Researcher: The target is protoporphyrinogen oxidase from Gammaproteobacteria: MKTLILFSTRDGQTREIASYLASELKELGIQTDVANVHRIEEPQWENYDRVVIGASIRYGHYHSAFQEFVKKHATRLNSMPSAFYSVNLVARKPEKRTPQTNSYARKFLMNSQWRPDRCAVIAGALALPTLSLV

The starting design is an antibody Fv: VH: QVQLVQSGAEVKKPGASVKVSCKASGYTFTIYEINWMRQAPGQGLEWMGWIEPVSRNTKYADKFQGRVTFTLDTSISTAYMELSRLRSDDTAVYYCARYGPHDTYLAYWGQGTLVTVSS VL: DVVMTQSPLSLPVTLGQPASISCRSSQSLLDFPDITELHWYLQKPGQSPQLLIYKVSNRFSGVPDRFSGSGSGTDFTLKISRVEAEDVGVYYCMQYLDTTATFGQGTKLEIK

The two are predicted to dock like this:
Amino acid sequence: MKTLILFSTRDGQTREIASYLASELKELGIQTDVANVHRIEEPQWENYDRVVIGASIRYGHYHSAFQEFVKKHATRLNSMPSAFYSVNLVARKPEKRTPQTNSYARKFLMNSQWRPDRCAVIAGALALPTLSLV
Amino acid sequence: QVQLVQSGAEVKKPGASVKVSCKASGYTFTIYEINWMRQAPGQGLEWMGWIEPVSRNTKYADKFQGRVTFTLDTSISTAYMELSRLRSDDTAVYYCARYGPHDTYLAYWGQGTLVTVSS
Amino acid sequence: DVVMTQSPLSLPVTLGQPASISCRSSQSLLDFPDITELHWYLQKPGQSPQLLIYKVSNRFSGVPDRFSGSGSGTDFTLKISRVEAEDVGVYYCMQYLDTTATFGQGTKLEIK
Repeated sequence: MKTLILFSTRDGQTREIASYLASELKELGIQTDVANVHRIEEPQWENYDRVVIGASIRYGHYHSAFQEFVKKHATRLNSMPSAFYSVNLVARKPEKRTPQTNSYARKFLMNSQWRPDRCAVIAGALALPTLSLV
Repeated sequence: QVQLVQSGAEVKKPGASVKVSCKASGYTFTIYEINWMRQAPGQGLEWMGWIEPVSRNTKYADKFQGRVTFTLDTSISTAYMELSRLRSDDTAVYYCARYGPHDTYLAYWGQGTLVTVSS
Repeated sequence: DVVMTQSPLSLPVTLGQPASISCRSSQSLLDFPDITELHWYLQKPGQSPQLLIYKVSNRFSGVPDRFSGSGSGTDFTLKISRVEAEDVGVYYCMQYLDTTATFGQGTKLEIK
């Protein structure tokens, strides 16, 4: 049983959350690989039982390369247990993060062909609860 | 206390190959790509490419495509750069580097490895 | 390919005086809304390059506040408000817009 954690980030927060999640899963006895979505060409999907994807959003936009990755791989992502977490990079004030970020994450997923089993919105703090993966 | 420690200086003849190592410590090796740069004597910095440790995907600068190969050994947290068919103009200091906090590109650098190519 | 052009290539400066280095890219370095992938490095004599400024204007940890970066699009500037002896070296701008990086030619700062 092995989990792939993919992240899309330009300020490092989404990478840090991916690293934290990998550490937590390791303590639960779950093997993980963590990779930058902007640096991989084609995941070896057959090596993984599930996938977690995290992406940073700024002013309502995810990185276009991230959007293209999800579009390209939606069929594969839908064929396995998957989760998405969205990180708001712009909010220096916490009250601006969550309502807009929920809306943008929903729009992104609705416009994509990917339907993850779980979705979370994170306000840029490195304090994740334990994730329940399908 | 992120550290990148490179192998020692090398002297090679034209036509040979060289393999420079970069041993990483102070972090989980597989989370960050390793970038390679070089600097010929008296010249500027030149980016050579990167390797992504999980998929082993690589990107090479066009100038080096076909002559450079990046590899790694995750069991000892070490990245390698191999340059083949060496020419005298490949004489340079070769550096490995990694992103810093907040994805500050190329914040941590190795000490450099001098490769001298002479006949 | 993105070409990075620095000016000047040689910069003699009197100790305590300001210095300014220009960097121009052949295309916009805007990568993500409000993120521009332009970075500045200093290579002191005999040392590896060290990061000074990332993403146009952010000082890296331990970099004195006399260093500042500015600019947008294709035109960027590194400023030193008062040059000190320890600032001697070669300054590089570097772009990382997509999956490739390019350095400028370097600007050698010397005390005259």

How does it sit?

Modeller: All structures and binding effects here are estimates from a prediction model, not measurements. H: and L: mark the antibody's heavy and light chains, target residues have no prefix, and numbering is sequential along each chain.

The antibody meets an arginine-rich surface. H:E33 and H:D103 form salt bridges with R15 on a helix, while L:D31 and L:D34 pair with the loop residues R10 and R58, respectively. H:W50, H:Y99 and L:Y96 gather around R39, and L:F32 lies against H61, Y62 and H63.

Researcher: In the first round, which way does binding move with H:D103V+L:P33D?

Modeller: Predicted binding deteriorates sharply. Originally, H:D103 in CDR-H3 pairs with R15, while L:P33 in CDR-L1 rests on Y59 and hydrogen-bonds to R58 through its backbone. Valine removes a charge, and replacing proline may loosen the loop, but the variant has no reliable placement, and this pair alone cannot apportion blame.

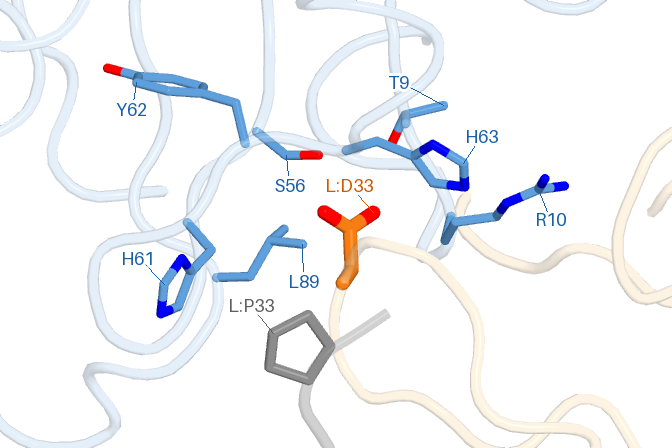
L:P33D overlaid on the earlier pose near R10, H61, Y62 and H63, with the old side chain gray, the new one orange and target residues blue. Here and below, any dashes link polar atoms that lie close in one sampled model; some don't hold up in repeat predictions, and the text doesn't count them.

Researcher: Weaker or stronger with H:D103V alone?

Modeller: Much weaker in the prediction, with no trustworthy pose. Valine cannot reproduce aspartate's salt bridge to R15 and probably suits the polar surroundings of D11 and G12 poorly. This mutation is damaging by itself.

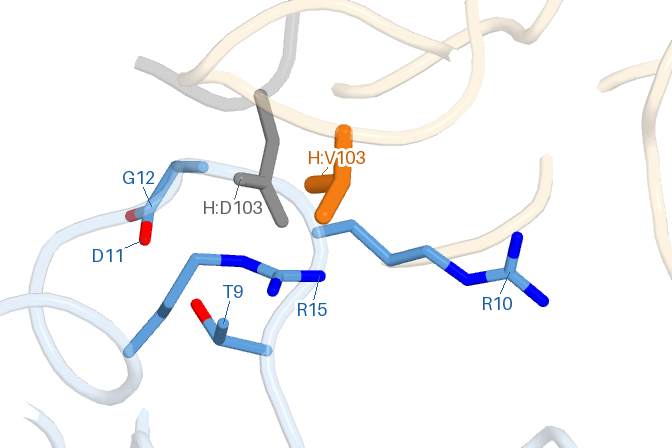
H:D103V with R10, D11, G12 and R15.

Researcher: How would binding shift with H:N57S+L:P33D?

Modeller: It would likely weaken greatly. H:N57 in CDR-H2 hydrogen-bonds to the backbone of R39, which the shorter serine may not reach, and the proline beside Y59 is again removed. The model cannot place this variant with confidence, and either mutation could be responsible.

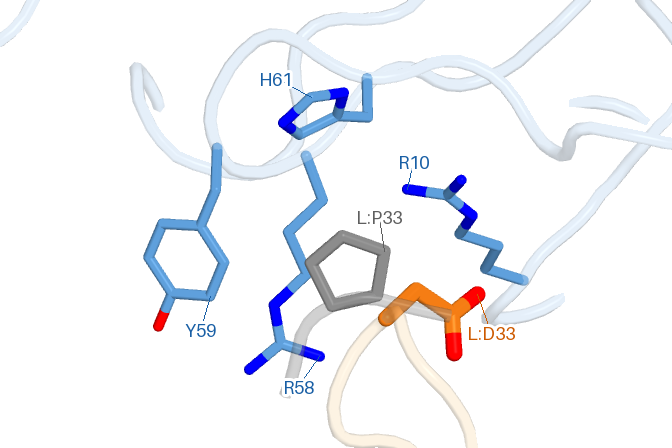
L:P33D with R10, R58, Y59 and H61.

Researcher: What does H:E33Q+H:W50E do to affinity?

Modeller: It greatly reduces predicted affinity. H:E33 in CDR-H1 pairs with R15, hydrogen-bonds to N36 and, like H:W50 in CDR-H2, touches R39. Glutamine gives up the charge, and glutamate gives up tryptophan's broad face. No dependable pose emerges, but placing an acid near R39 apparently does not compensate.

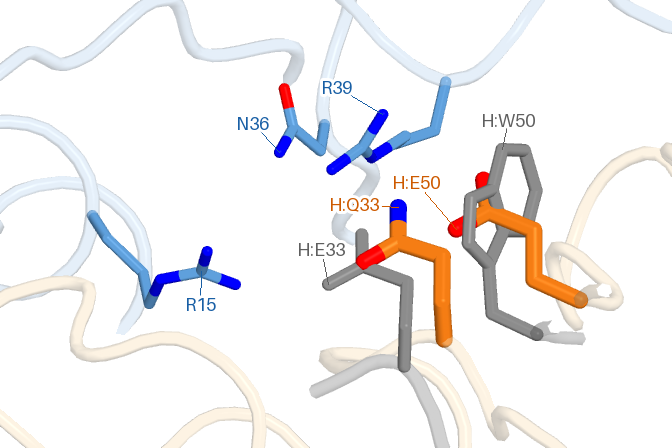
H:E33Q+H:W50E with R15, N36 and R39.

Researcher: Would you expect H:E33Y to bind less well than the best design so far?

Modeller: Yes, far weaker binding is expected, and its placement is uncertain. Tyrosine cannot keep the R15 salt bridge and may crowd N36 and R39. Both replacements of H:E33 remove its charge, which suggests that the acid matters in this design.

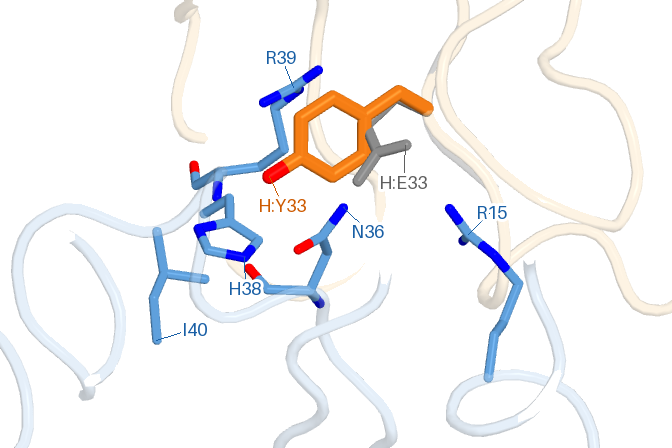
H:E33Y overlaid on the earlier pose beside R15, N36 and R39.

Researcher: Does L:D31E+L:P33L undermine what the design already does well?

Modeller: Yes, severely, according to the prediction. L:D31 pairs with R10, and glutamate keeps the charge but lengthens the reach. Leucine removes proline's backbone constraint near R58 and Y59. Disturbed CDR-L1 geometry is plausible, though there is no firm pose to inspect and neither mutation is isolated.

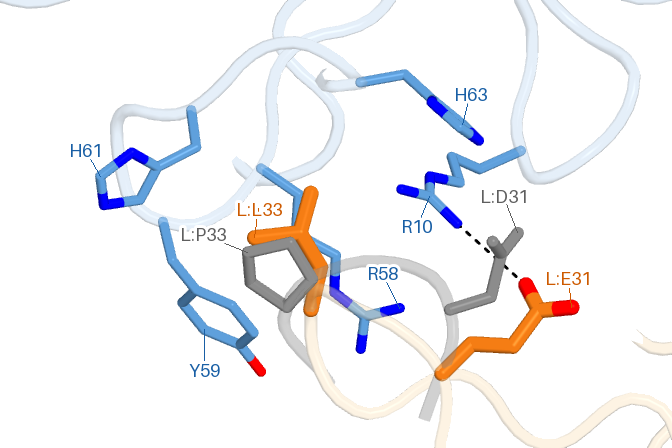
L:D31E+L:P33L with R10, R58, Y59, H61 and H63.

Researcher: In which direction does H:Y32A+L:D34N take binding?

Modeller: Predicted binding stays about level. Alanine loses the contact H:Y32 makes with R15, and the neighbouring H:I31 and H:E33 lose hydrogen bonds. L:N34 trades the R58 salt bridge for packing and a hydrogen bond with Y59. Gains may offset losses, or neither position may matter much. The starting design stays.

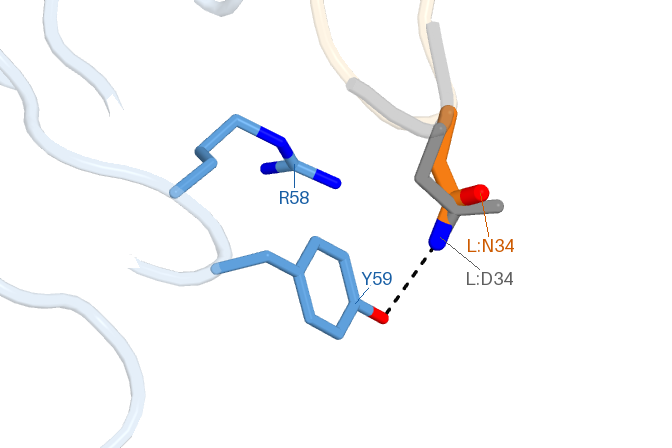
L:D34N with R58 and Y59.

Researcher: Is binding weaker or stronger with L:L97R?

Modeller: Neither, as modelled. This CDR-L3 leucine only grazes R10, and arginine finds no lasting contact, so the position seems peripheral. The mutation is not kept.

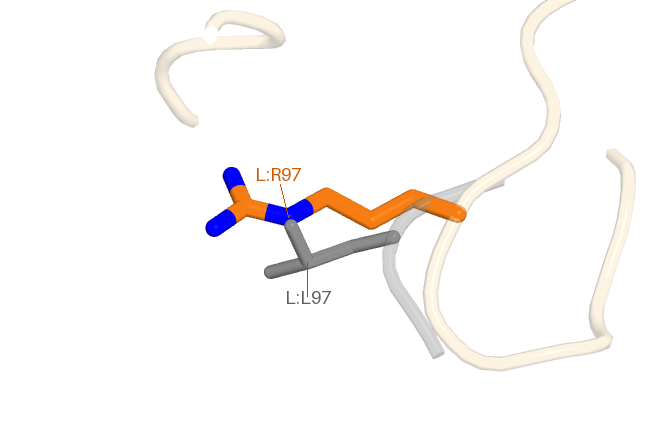
L:L97R, with no target residue near enough to draw.

Researcher: How would binding shift with H:H102G?

Modeller: It would probably strengthen. Histidine and glycine both merely brush the loop from R10 to G12, but their CDR-H3 neighbours rearrange. H:D103 gains a salt bridge with R10, and H:Y99 moves its hydrogen bond from R39 to N36, while H:E33 loses its bond to N36. Glycine's small size and flexibility may let the loop settle better. This becomes the best design so far.

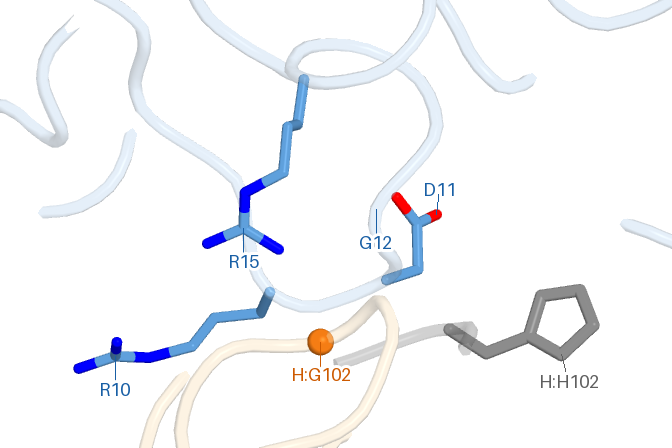
H:H102G near R10, D11, G12 and R15, with the old binder overlaid on the new pose.

Researcher: What does adding H:T30Y do to affinity?

Modeller: It lowers computed affinity steeply. The CDR-H1 threonine just skims V34, and tyrosine only skims T32 and V34. These contacts do not explain the drop, and the mutation is discarded.

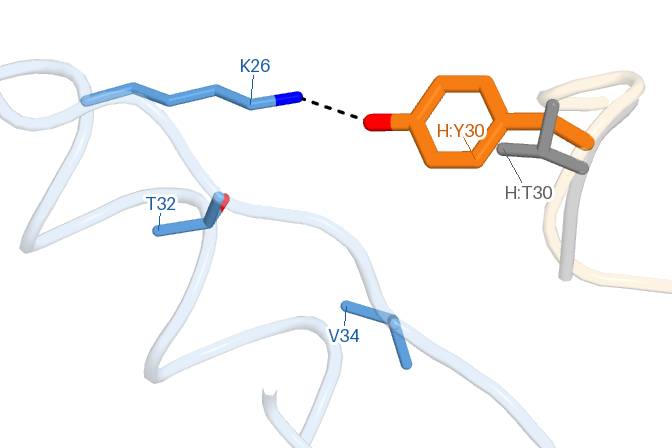
H:T30Y with K26, T32 and V34.

Researcher: With H:G102 in place, would you expect H:D103V to bind less well than the best design so far?

Modeller: Yes, much weaker binding is expected. Here the aspartate forms salt bridges with R10 and R39 and hydrogen-bonds to N36. Valine's side chain can do none of that, and no convincing pose remains. The acid seems necessary in either loop arrangement.

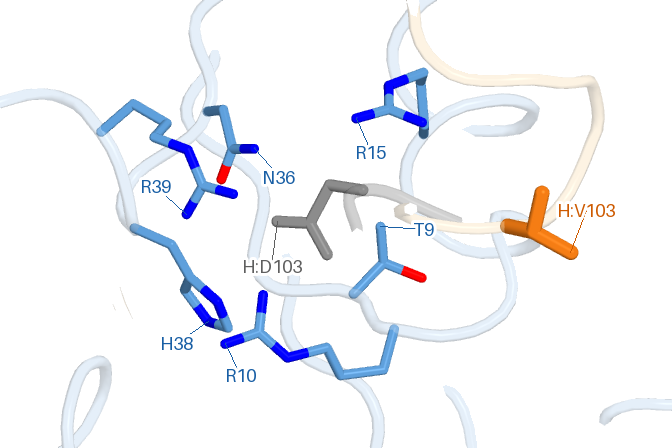
H:D103V overlaid on the earlier pose among R10, R15, N36 and R39.

Researcher: Does H:I31Y+H:Y32D undermine the best design so far?

Modeller: Yes, predicted binding falls a long way. Both original CDR-H1 residues lean on R15, and H:I31 also meets V34. Tyrosine might be too bulky, or aspartate poorly accommodated beside H:E33, but without a settled pose the cause stays open.

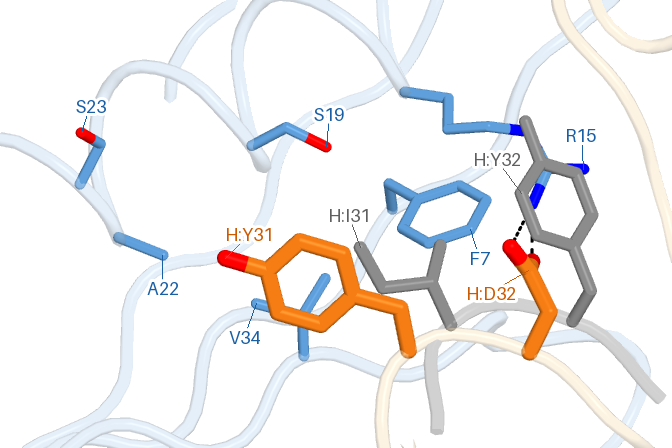
H:I31Y+H:Y32D with R15, S19 and V34.

Researcher: Which way does binding go with H:S55F?

Modeller: Predicted binding improves. Serine in CDR-H2 touches only I40, whereas phenylalanine reaches L4, A35, I40, P43, Q44 and Y48. Covering this largely hydrophobic patch probably outweighs the loss of H:N57's hydrogen bond to R39. The mutation is carried forward with H:H102G.

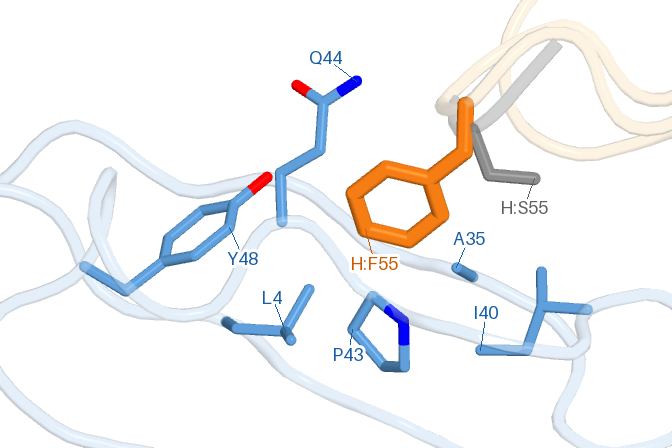
H:S55F with L4, A35, I40, P43, Q44 and Y48.

Researcher: Weaker or stronger with H:T104E+L:D34G?

Modeller: Stronger, the model predicts, and both are kept. Threonine in CDR-H3 simply rests against R10, while glutamate adds salt bridges with R10 and R39. Next door, H:D103 regains its bridge to R15. Glycine gives up L:D34's bridge to R58 and contact with Y59, and L:E37 and L:K55 lose their bonds to R10. The new charge pairing plausibly drives the gain, but no round separates the two mutations.

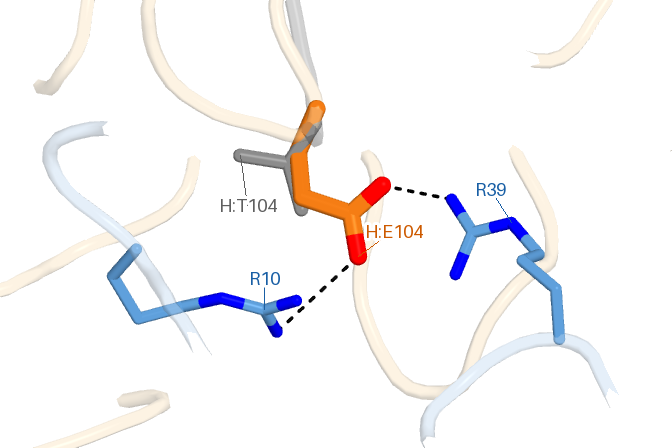
H:T104E with R10 and R39.

Researcher: Which design is best overall?

Modeller: The one carrying H:S55F+H:H102G+H:T104E+L:D34G, which has a confidently modelled interface and is predicted to bind far better than the start: VH: QVQLVQSGAEVKKPGASVKVSCKASGYTFTIYEINWMRQAPGQGLEWMGWIEPVFRNTKYADKFQGRVTFTLDTSISTAYMELSRLRSDDTAVYYCARYGPGDEYLAYWGQGTLVTVSS VL: DVVMTQSPLSLPVTLGQPASISCRSSQSLLDFPGITELHWYLQKPGQSPQLLIYKVSNRFSGVPDRFSGSGSGTDFTLKISRVEAEDVGVYYCMQYLDTTATFGQGTKLEIK

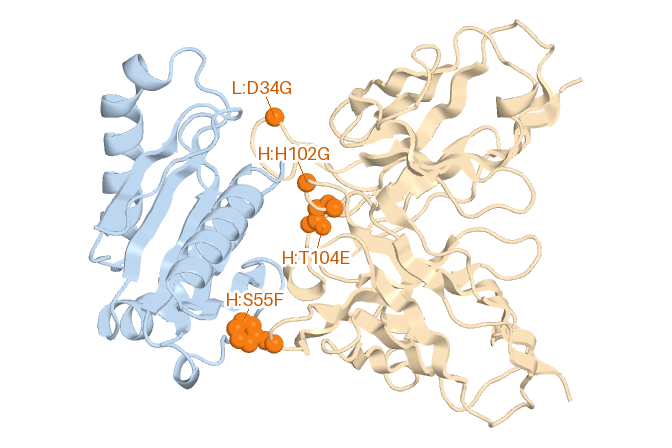
The whole final complex, with the target pale blue, the binder pale orange and side chains that differ from the start as orange spheres.

Researcher: What does this target want from a binder?

Modeller: The predictions favor acids at H:103 and probably H:104, facing R10, R15 and R39, with glycine at H:102 beside them. They also favor phenylalanine at H:55 for the hydrophobic patch around I40. They support keeping H:E33 and, less directly, H:W50 against R39 and the CDR-L1 run of L:D31, L:F32 and L:P33. The acid at L:34 appears dispensable.

They argue against valine at H:103 and tyrosine at H:30 or H:33. Negative charge seems useful only when well placed: despite all these arginines, the paired mutations introducing acids at H:32, H:50 or L:33 all fare badly in the model.